# A nanobody against a tetratrico peptide repeat protein

The target was a tetratrico peptide repeat group 5 domain-containing protein from a marine sediment metagenome, possibly a single domain of it.

Target sequence: MPNLTEQKRKANELRKAGNCKEALLLYRNLWKETGDKFDGAGFLHCLRKLELFDEAIVLADELIVKYPNFQNAFFVLIDSNYS

Starting nanobody, numbered sequentially along the chain: QVQLVESGGGLVQPGGSLRLSCAASGFTFSLSVMNWYRQVPGQGLEWVTSITLAGRIVYADSVKGRFTVSRDNPKSTVSLQMNSLKPEDTGVYYCMALDFGPSMKFHWGQGTQVTVSS

Predicted structure:
Amino acid sequence: MPNLTEQKRKANELRKAGNCKEALLLYRNLWKETGDKFDGAGFLHCLRKLELFDEAIVLADELIVKYPNFQNAFFVLIDSNYS
Amino acid sequence: QVQLVESGGGLVQPGGSLRLSCAASGFTFSLSVMNWYRQVPGQGLEWVTSITLAGRIVYADSVKGRFTVSRDNPKSTVSLQMNSLKPEDTGVYYCMALDFGPSMKFHWGQGTQVTVSS
């Protein structure tokens, strides 16, 4: 099994390249294993880009409870893509 | 379009209360996380509270026990009851929506002034 650091690097590269379908698989595992706010942000970004809104709603609830001061970062990518 | 309109700000003495309201339109309110932020003089923008789609609530430590957030999905409103107000609570309070609907954006209101002074 690839270590979590390698999974994080790969997930981030895929997300930045626009490959959210592939990145999602890694972010789902990273969020489950780490609970890290940046892994959660990547996970939410990919769910929103793939329009998986039911799962995105559940994840957003978890992220805001755990990291309430980080929520602007969760949505910054959407605003920059649409502005 | 999307609009968030805050109201209920004003001048109040320390220890007093105010109730802020934010009326939303132009998006699916029930598919949003609603937030209150404040711009305090001499400080940056400060997160105050959030209420999620599922109704879970979180507060900044500085306002816990004094502020209560609530939402009314049928009326598309979020409210902030502010009790035991202190001079440190003075600022411009903004409503902000994390919109999971088709727009996939976050939306800001124009703010309402709260002044706590003797």

All structures and outcomes here were computed by a model, and none was measured in an assay.

## CDR2 side chains

The first mutant paired L53D and V58D in the binder's CDR2, and predicted affinity fell. L53 had rested on target I57, and V58 on target V65 and P68. The model could not place the mutant reliably, perhaps because these nonpolar surfaces offered little to repay stripping water from a carboxylate.

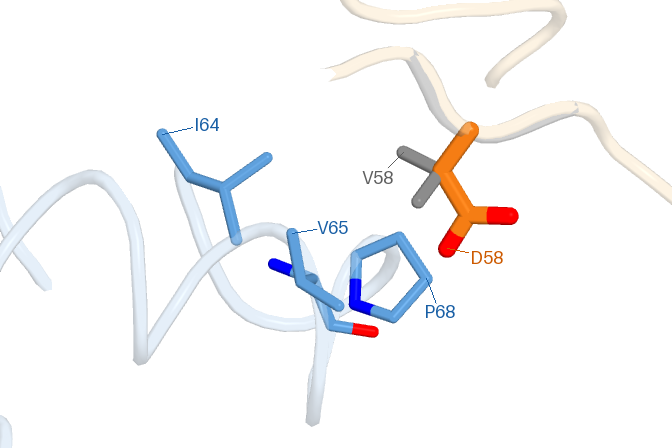
V58D overlaid on the earlier pose near target I64, V65 and P68, with the old side chain gray, the new one orange and target residues blue. These views use one predicted model apiece and draw its polar contacts as dashes; some don't hold up in repeat predictions, and the text doesn't count them.

With S50Y and R56I, also in CDR2, predicted binding was reduced. S50 had hydrogen-bonded to target Q71, while R56 had formed a salt bridge with target D61 and leaned on V65. No dependable pose emerged, and either swap could have been responsible.

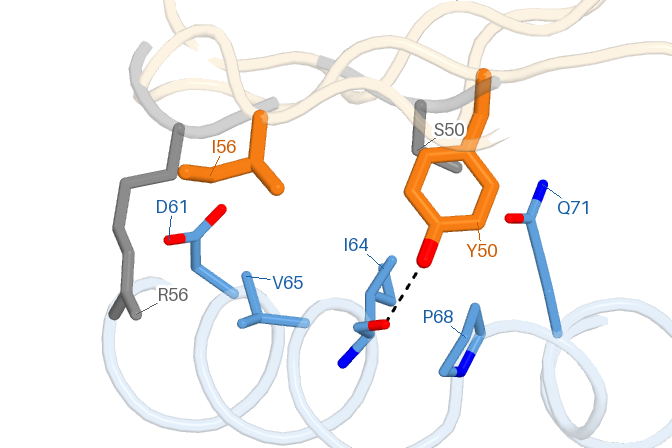
S50Y and R56I near target D61, I64, V65, P68 and Q71.

## CDR3 near target R48

The CDR3 swaps P102R and M104F were predicted to boost binding, and this mutant became the current lead. Position 104 kept its contact with target R48 but exchanged target F53 for A56 and F75. Binder F106 also reached target N72, while binder L98 left Q71. Neither residue at 102 touched the target steadily, so the ring's packing was the likelier cause, though it was never tested alone.

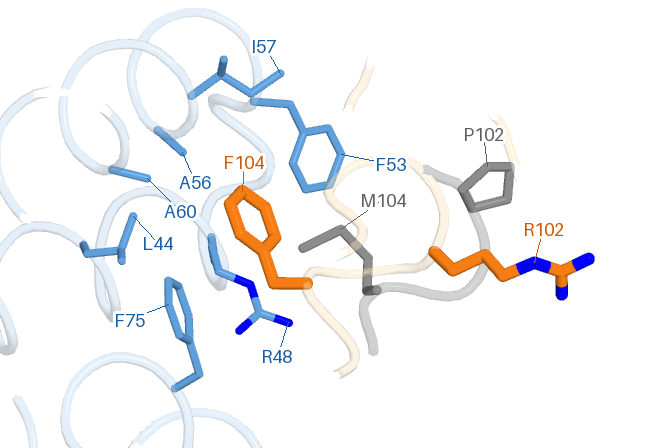
M104F and P102R, with the old binder overlaid on the new pose, near target R48, F53, A56 and F75.

Computed binding went down when T52A in CDR2 joined F100I and F104Y in CDR3. The alanine could not keep T52's hydrogen bond to target D61. Position 100 moved from target I57 and A60 to L44 and A56, and Y104 lay against target R48 and K49, away from F75. The whole binder shifted and lost the salt bridge from its R56, so no single swap could be blamed.

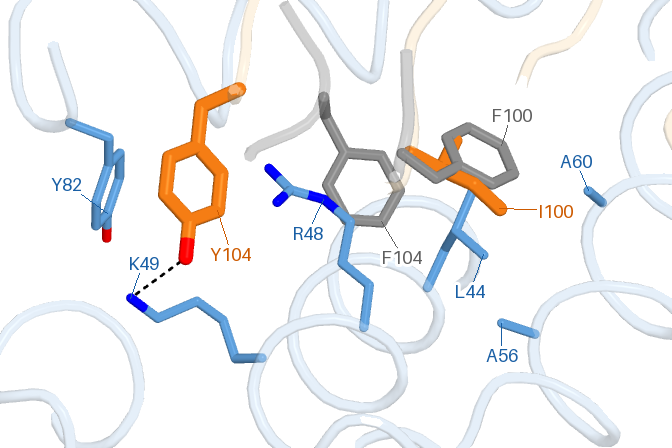
F104Y and F100I, with the old binder overlaid on the new pose, near target L44, R48, K49, A56 and A60.

## Around target D61, I64 and V65

L53T improved predicted binding and was carried forward. Leucine had only packed against target I57. Threonine kept that contact and hydrogen-bonded to target D61 through both side chain and backbone, and the backbone of binder A54 joined in. These bonds apparently outweighed the loss of those that binder T52 and R56 had made to the same aspartate.

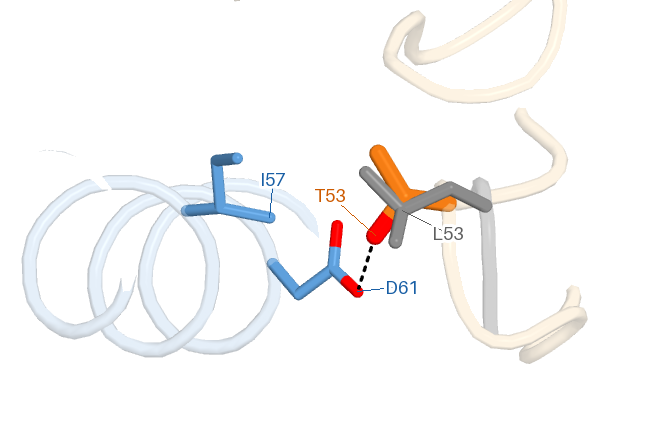
L53T beside target I57 and D61.

Predicted affinity rose with T52V, which entered the current lead. No longer hydrogen-bonded, T52 had simply rested on target D61 and I64. Valine, similar in shape but with a methyl replacing the hydroxyl, kept both contacts and added target V65. The site now seemed better served by a nonpolar group.

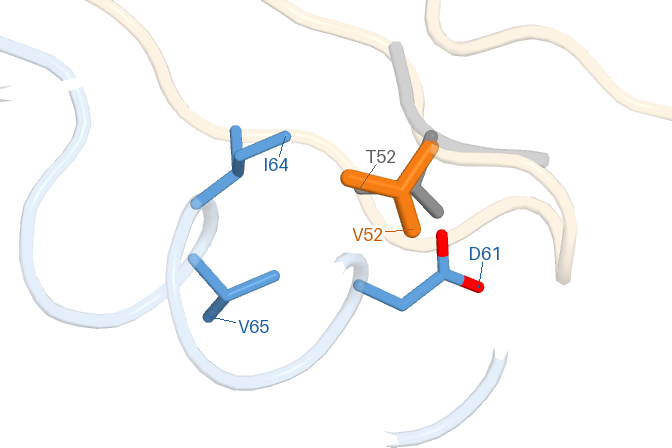
T52V against target D61, I64 and V65.

R56P sharply reduced predicted binding. Proline touched target V65 just as arginine had, but binder T53 no longer packed against target D61. The contacts explained little of so large a fall; proline's restricted backbone may have strained CDR2.

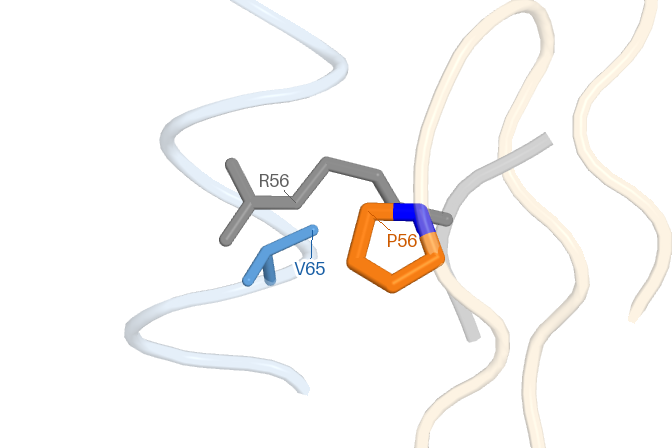
R56P beside target V65.

A mutant with V52I in CDR2 and L98F in CDR3 was far less likely to bind, by the model. I52 kept valine's partners, but F98 held only target F75, giving up leucine's contacts with I64 and Q71. Binder T53 and F100 lost packing too. Extra bulk at either site may have disturbed a close fit.

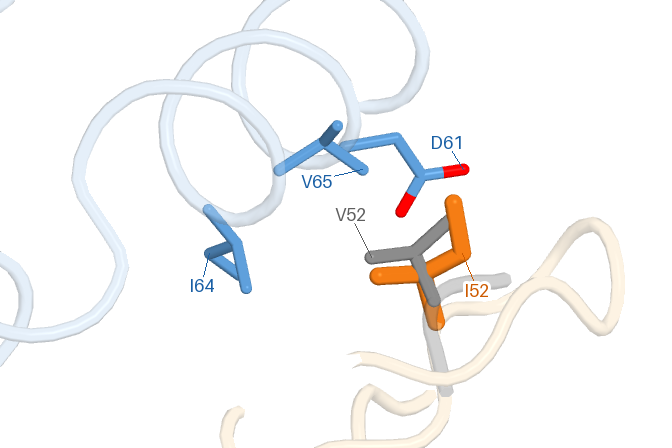
V52I against target D61, I64 and V65.

## Along CDR2, from target Q71 to I57

Together, S50F, A54L and V58P were predicted to diminish binding greatly. F50 traded the hydrogen bond to target Q71 for packing on I64, while L54 retained the backbone bond to target D61. P58 lost valine's hold on target V65 and P68, and binder framework residue W47 also left P68. New contacts elsewhere evidently did not compensate.

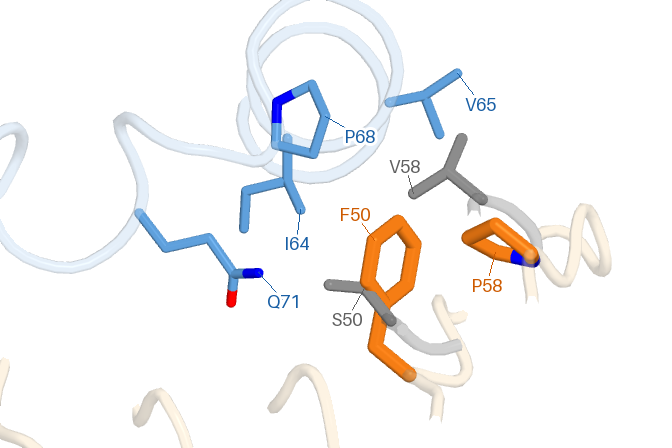
S50F and V58P near target I64, V65, P68 and Q71.

For T53I, computed binding went down. Isoleucine kept the contact with target I57 and the backbone bond to D61, but lost the side-chain hydrogen bond and packing on that aspartate. As both residues are β-branched, the comparison pointed to threonine's hydroxyl.

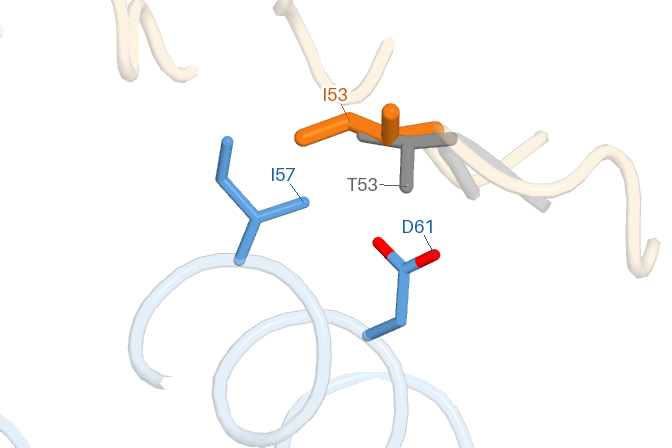
T53I beside target I57 and D61.

S50Y, this time alone, made predicted affinity fall steeply. The model found no trustworthy pose. Serine's short side chain had reached target Q71, and a bulky ring probably could not take over that role, in keeping with the earlier tyrosine and phenylalanine mutants.

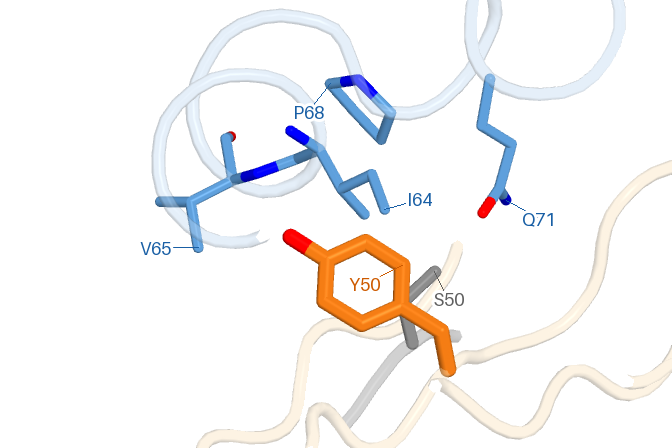
S50Y near target I64, V65, P68 and Q71.

A54S left predicted binding essentially unchanged and was not kept. Position 54 bonded to target D61 through its backbone, which serine did equally well. A new contact between binder F106 and target V76 brought no clear benefit.

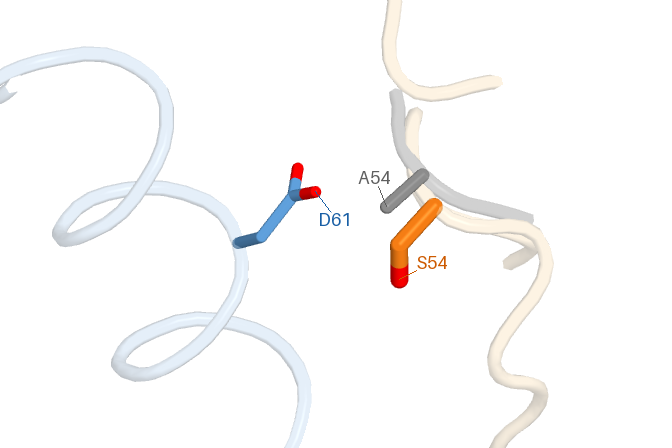
A54S beside target D61.

T53R was predicted to diminish binding severely. Arginine kept the packing on target I57 and D61 and the backbone bond, and replaced the hydroxyl's hydrogen bond with a salt bridge to D61. These contacts did not explain the result. Confining a long, flexible, charged side chain may have cost more than the ion pair returned.

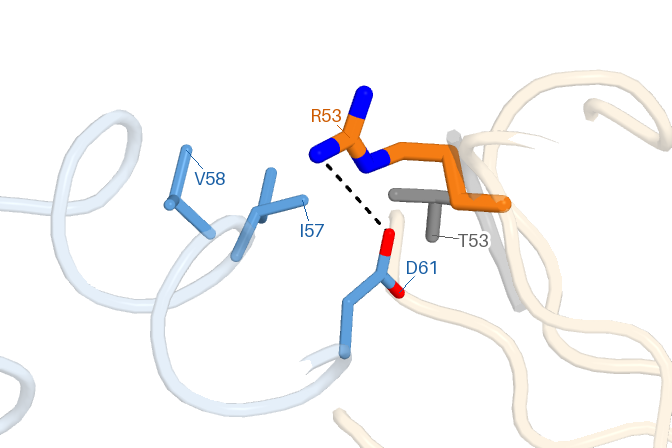
T53R near target I57, V58 and D61.

Computed binding dropped far with V33F in CDR1, T53N in CDR2 and K105G in CDR3. V33 had touched only target I64, whereas the ring also spread over I57, A60 and D61. N53 lost threonine's bonds to D61, and position 105 only grazed the target before and after. The binder shifted, possibly displaced by the ring, and its S50 lost the hydrogen bond to target Q71.

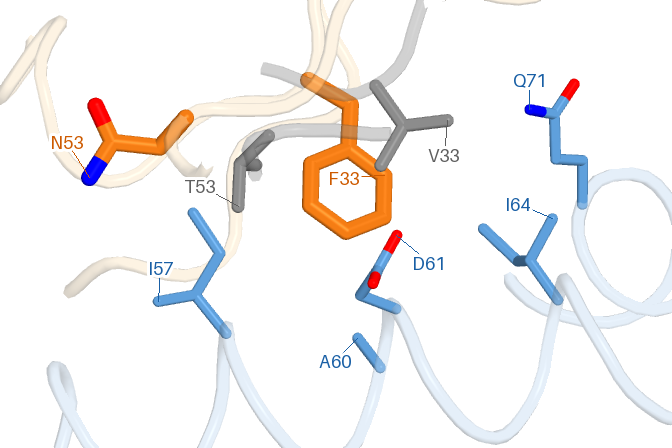
V33F and T53N near target I57, A60, D61, I64 and Q71.

## Contacts across the three loops

R56E in CDR2, with F100L and F106M in CDR3, raised predicted affinity, and all three passed into the current lead. E56 packed on target V65 as arginine had, with no salt bridge left to lose. L100 kept target I57 and A60 but released F75. M106 kept target N72 and exchanged F75 for Q71 and V76. The more pliable CDR3 side chains may have fitted the helices better, but the credit could not be divided.

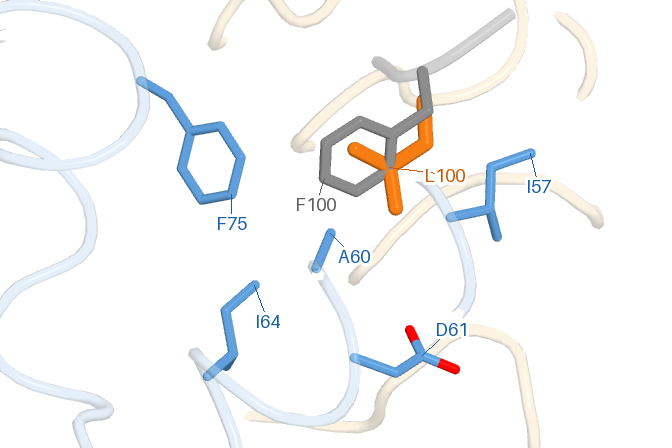
F100L near target I57, A60, D61, I64 and F75.

Predicted binding was greatly reduced by L31I and V33D in CDR1 together with M96E in CDR3. L31 and M96 had only brushed target I57 and Q71, respectively, while V33 had packed on I64. No reliable pose remained. Placing carboxylates near target I64 and the acidic D61 was a plausible cause.

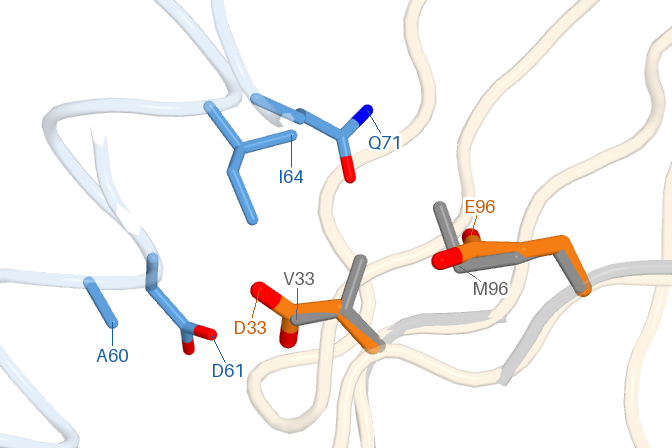
V33D and M96E overlaid on the earlier pose near target A60, D61, I64 and Q71.

A54S returned alongside S103E in CDR3; predicted binding held about level, and neither was retained. S54 again preserved the backbone bond to target D61. E103, like serine, only skimmed target R48 and formed no salt bridge, while nearby CDR3 contacts were merely rearranged.

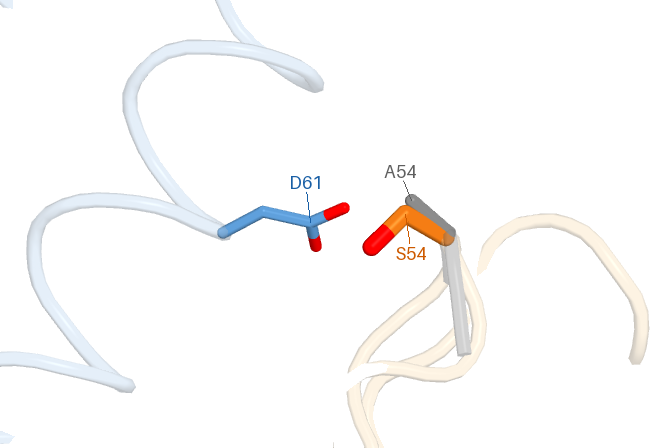
A54S next to target D61.

## The whole interface

The best design carried T52V, L53T, R56E, F100L, P102R, M104F and F106M. Its predicted binding was far better than that of the starting nanobody, and its interface was modelled with confidence.

Final sequence: QVQLVESGGGLVQPGGSLRLSCAASGFTFSLSVMNWYRQVPGQGLEWVTSIVTAGEIVYADSVKGRFTVSRDNPKSTVSLQMNSLKPEDTGVYYCMALDLGRSFKMHWGQGTQVTVSS

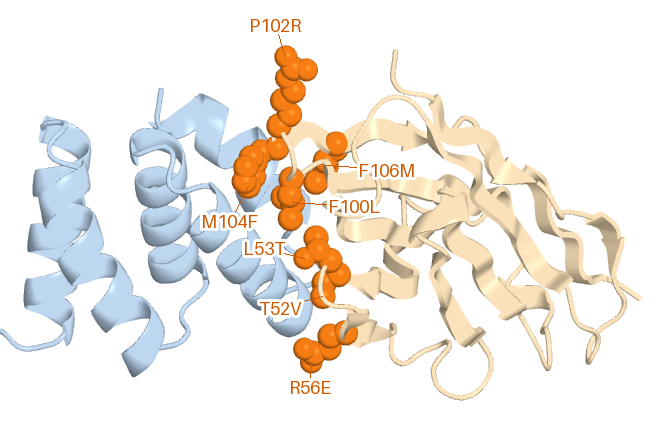
The final complex, with the target pale blue, the binder pale orange and side chains that differ from the start as orange spheres.

## What this target wants from a binder

The predictions favored small polar side chains at two anchors. Target D61 was best met by binder T53, helped by the backbone at 54, where alanine and serine served equally. Target Q71 took hydrogen bonds from binder N35 and S50.

Around these anchors, the model preferred modest nonpolar residues: binder V33, V52 and V58 over target I64, V65 and P68, with framework W47 on P68 and N69. In CDR3, L98 and F104 covered target F75, with F104 also reaching R48 and A56. L100 lay on target I57 and A60, and M106 on Q71, N72 and V76. Support for the residues at 100, 104 and 106 came only from combined swaps.

The clearest things to avoid in the binder were tyrosine at 50, proline at 56, and arginine or isoleucine at 53. Combined mutants also cautioned against acids at 33 or 58 and rings at 33 or 98. A salt bridge to target D61 was not required, and the predictions favored compact hydrogen bonding there.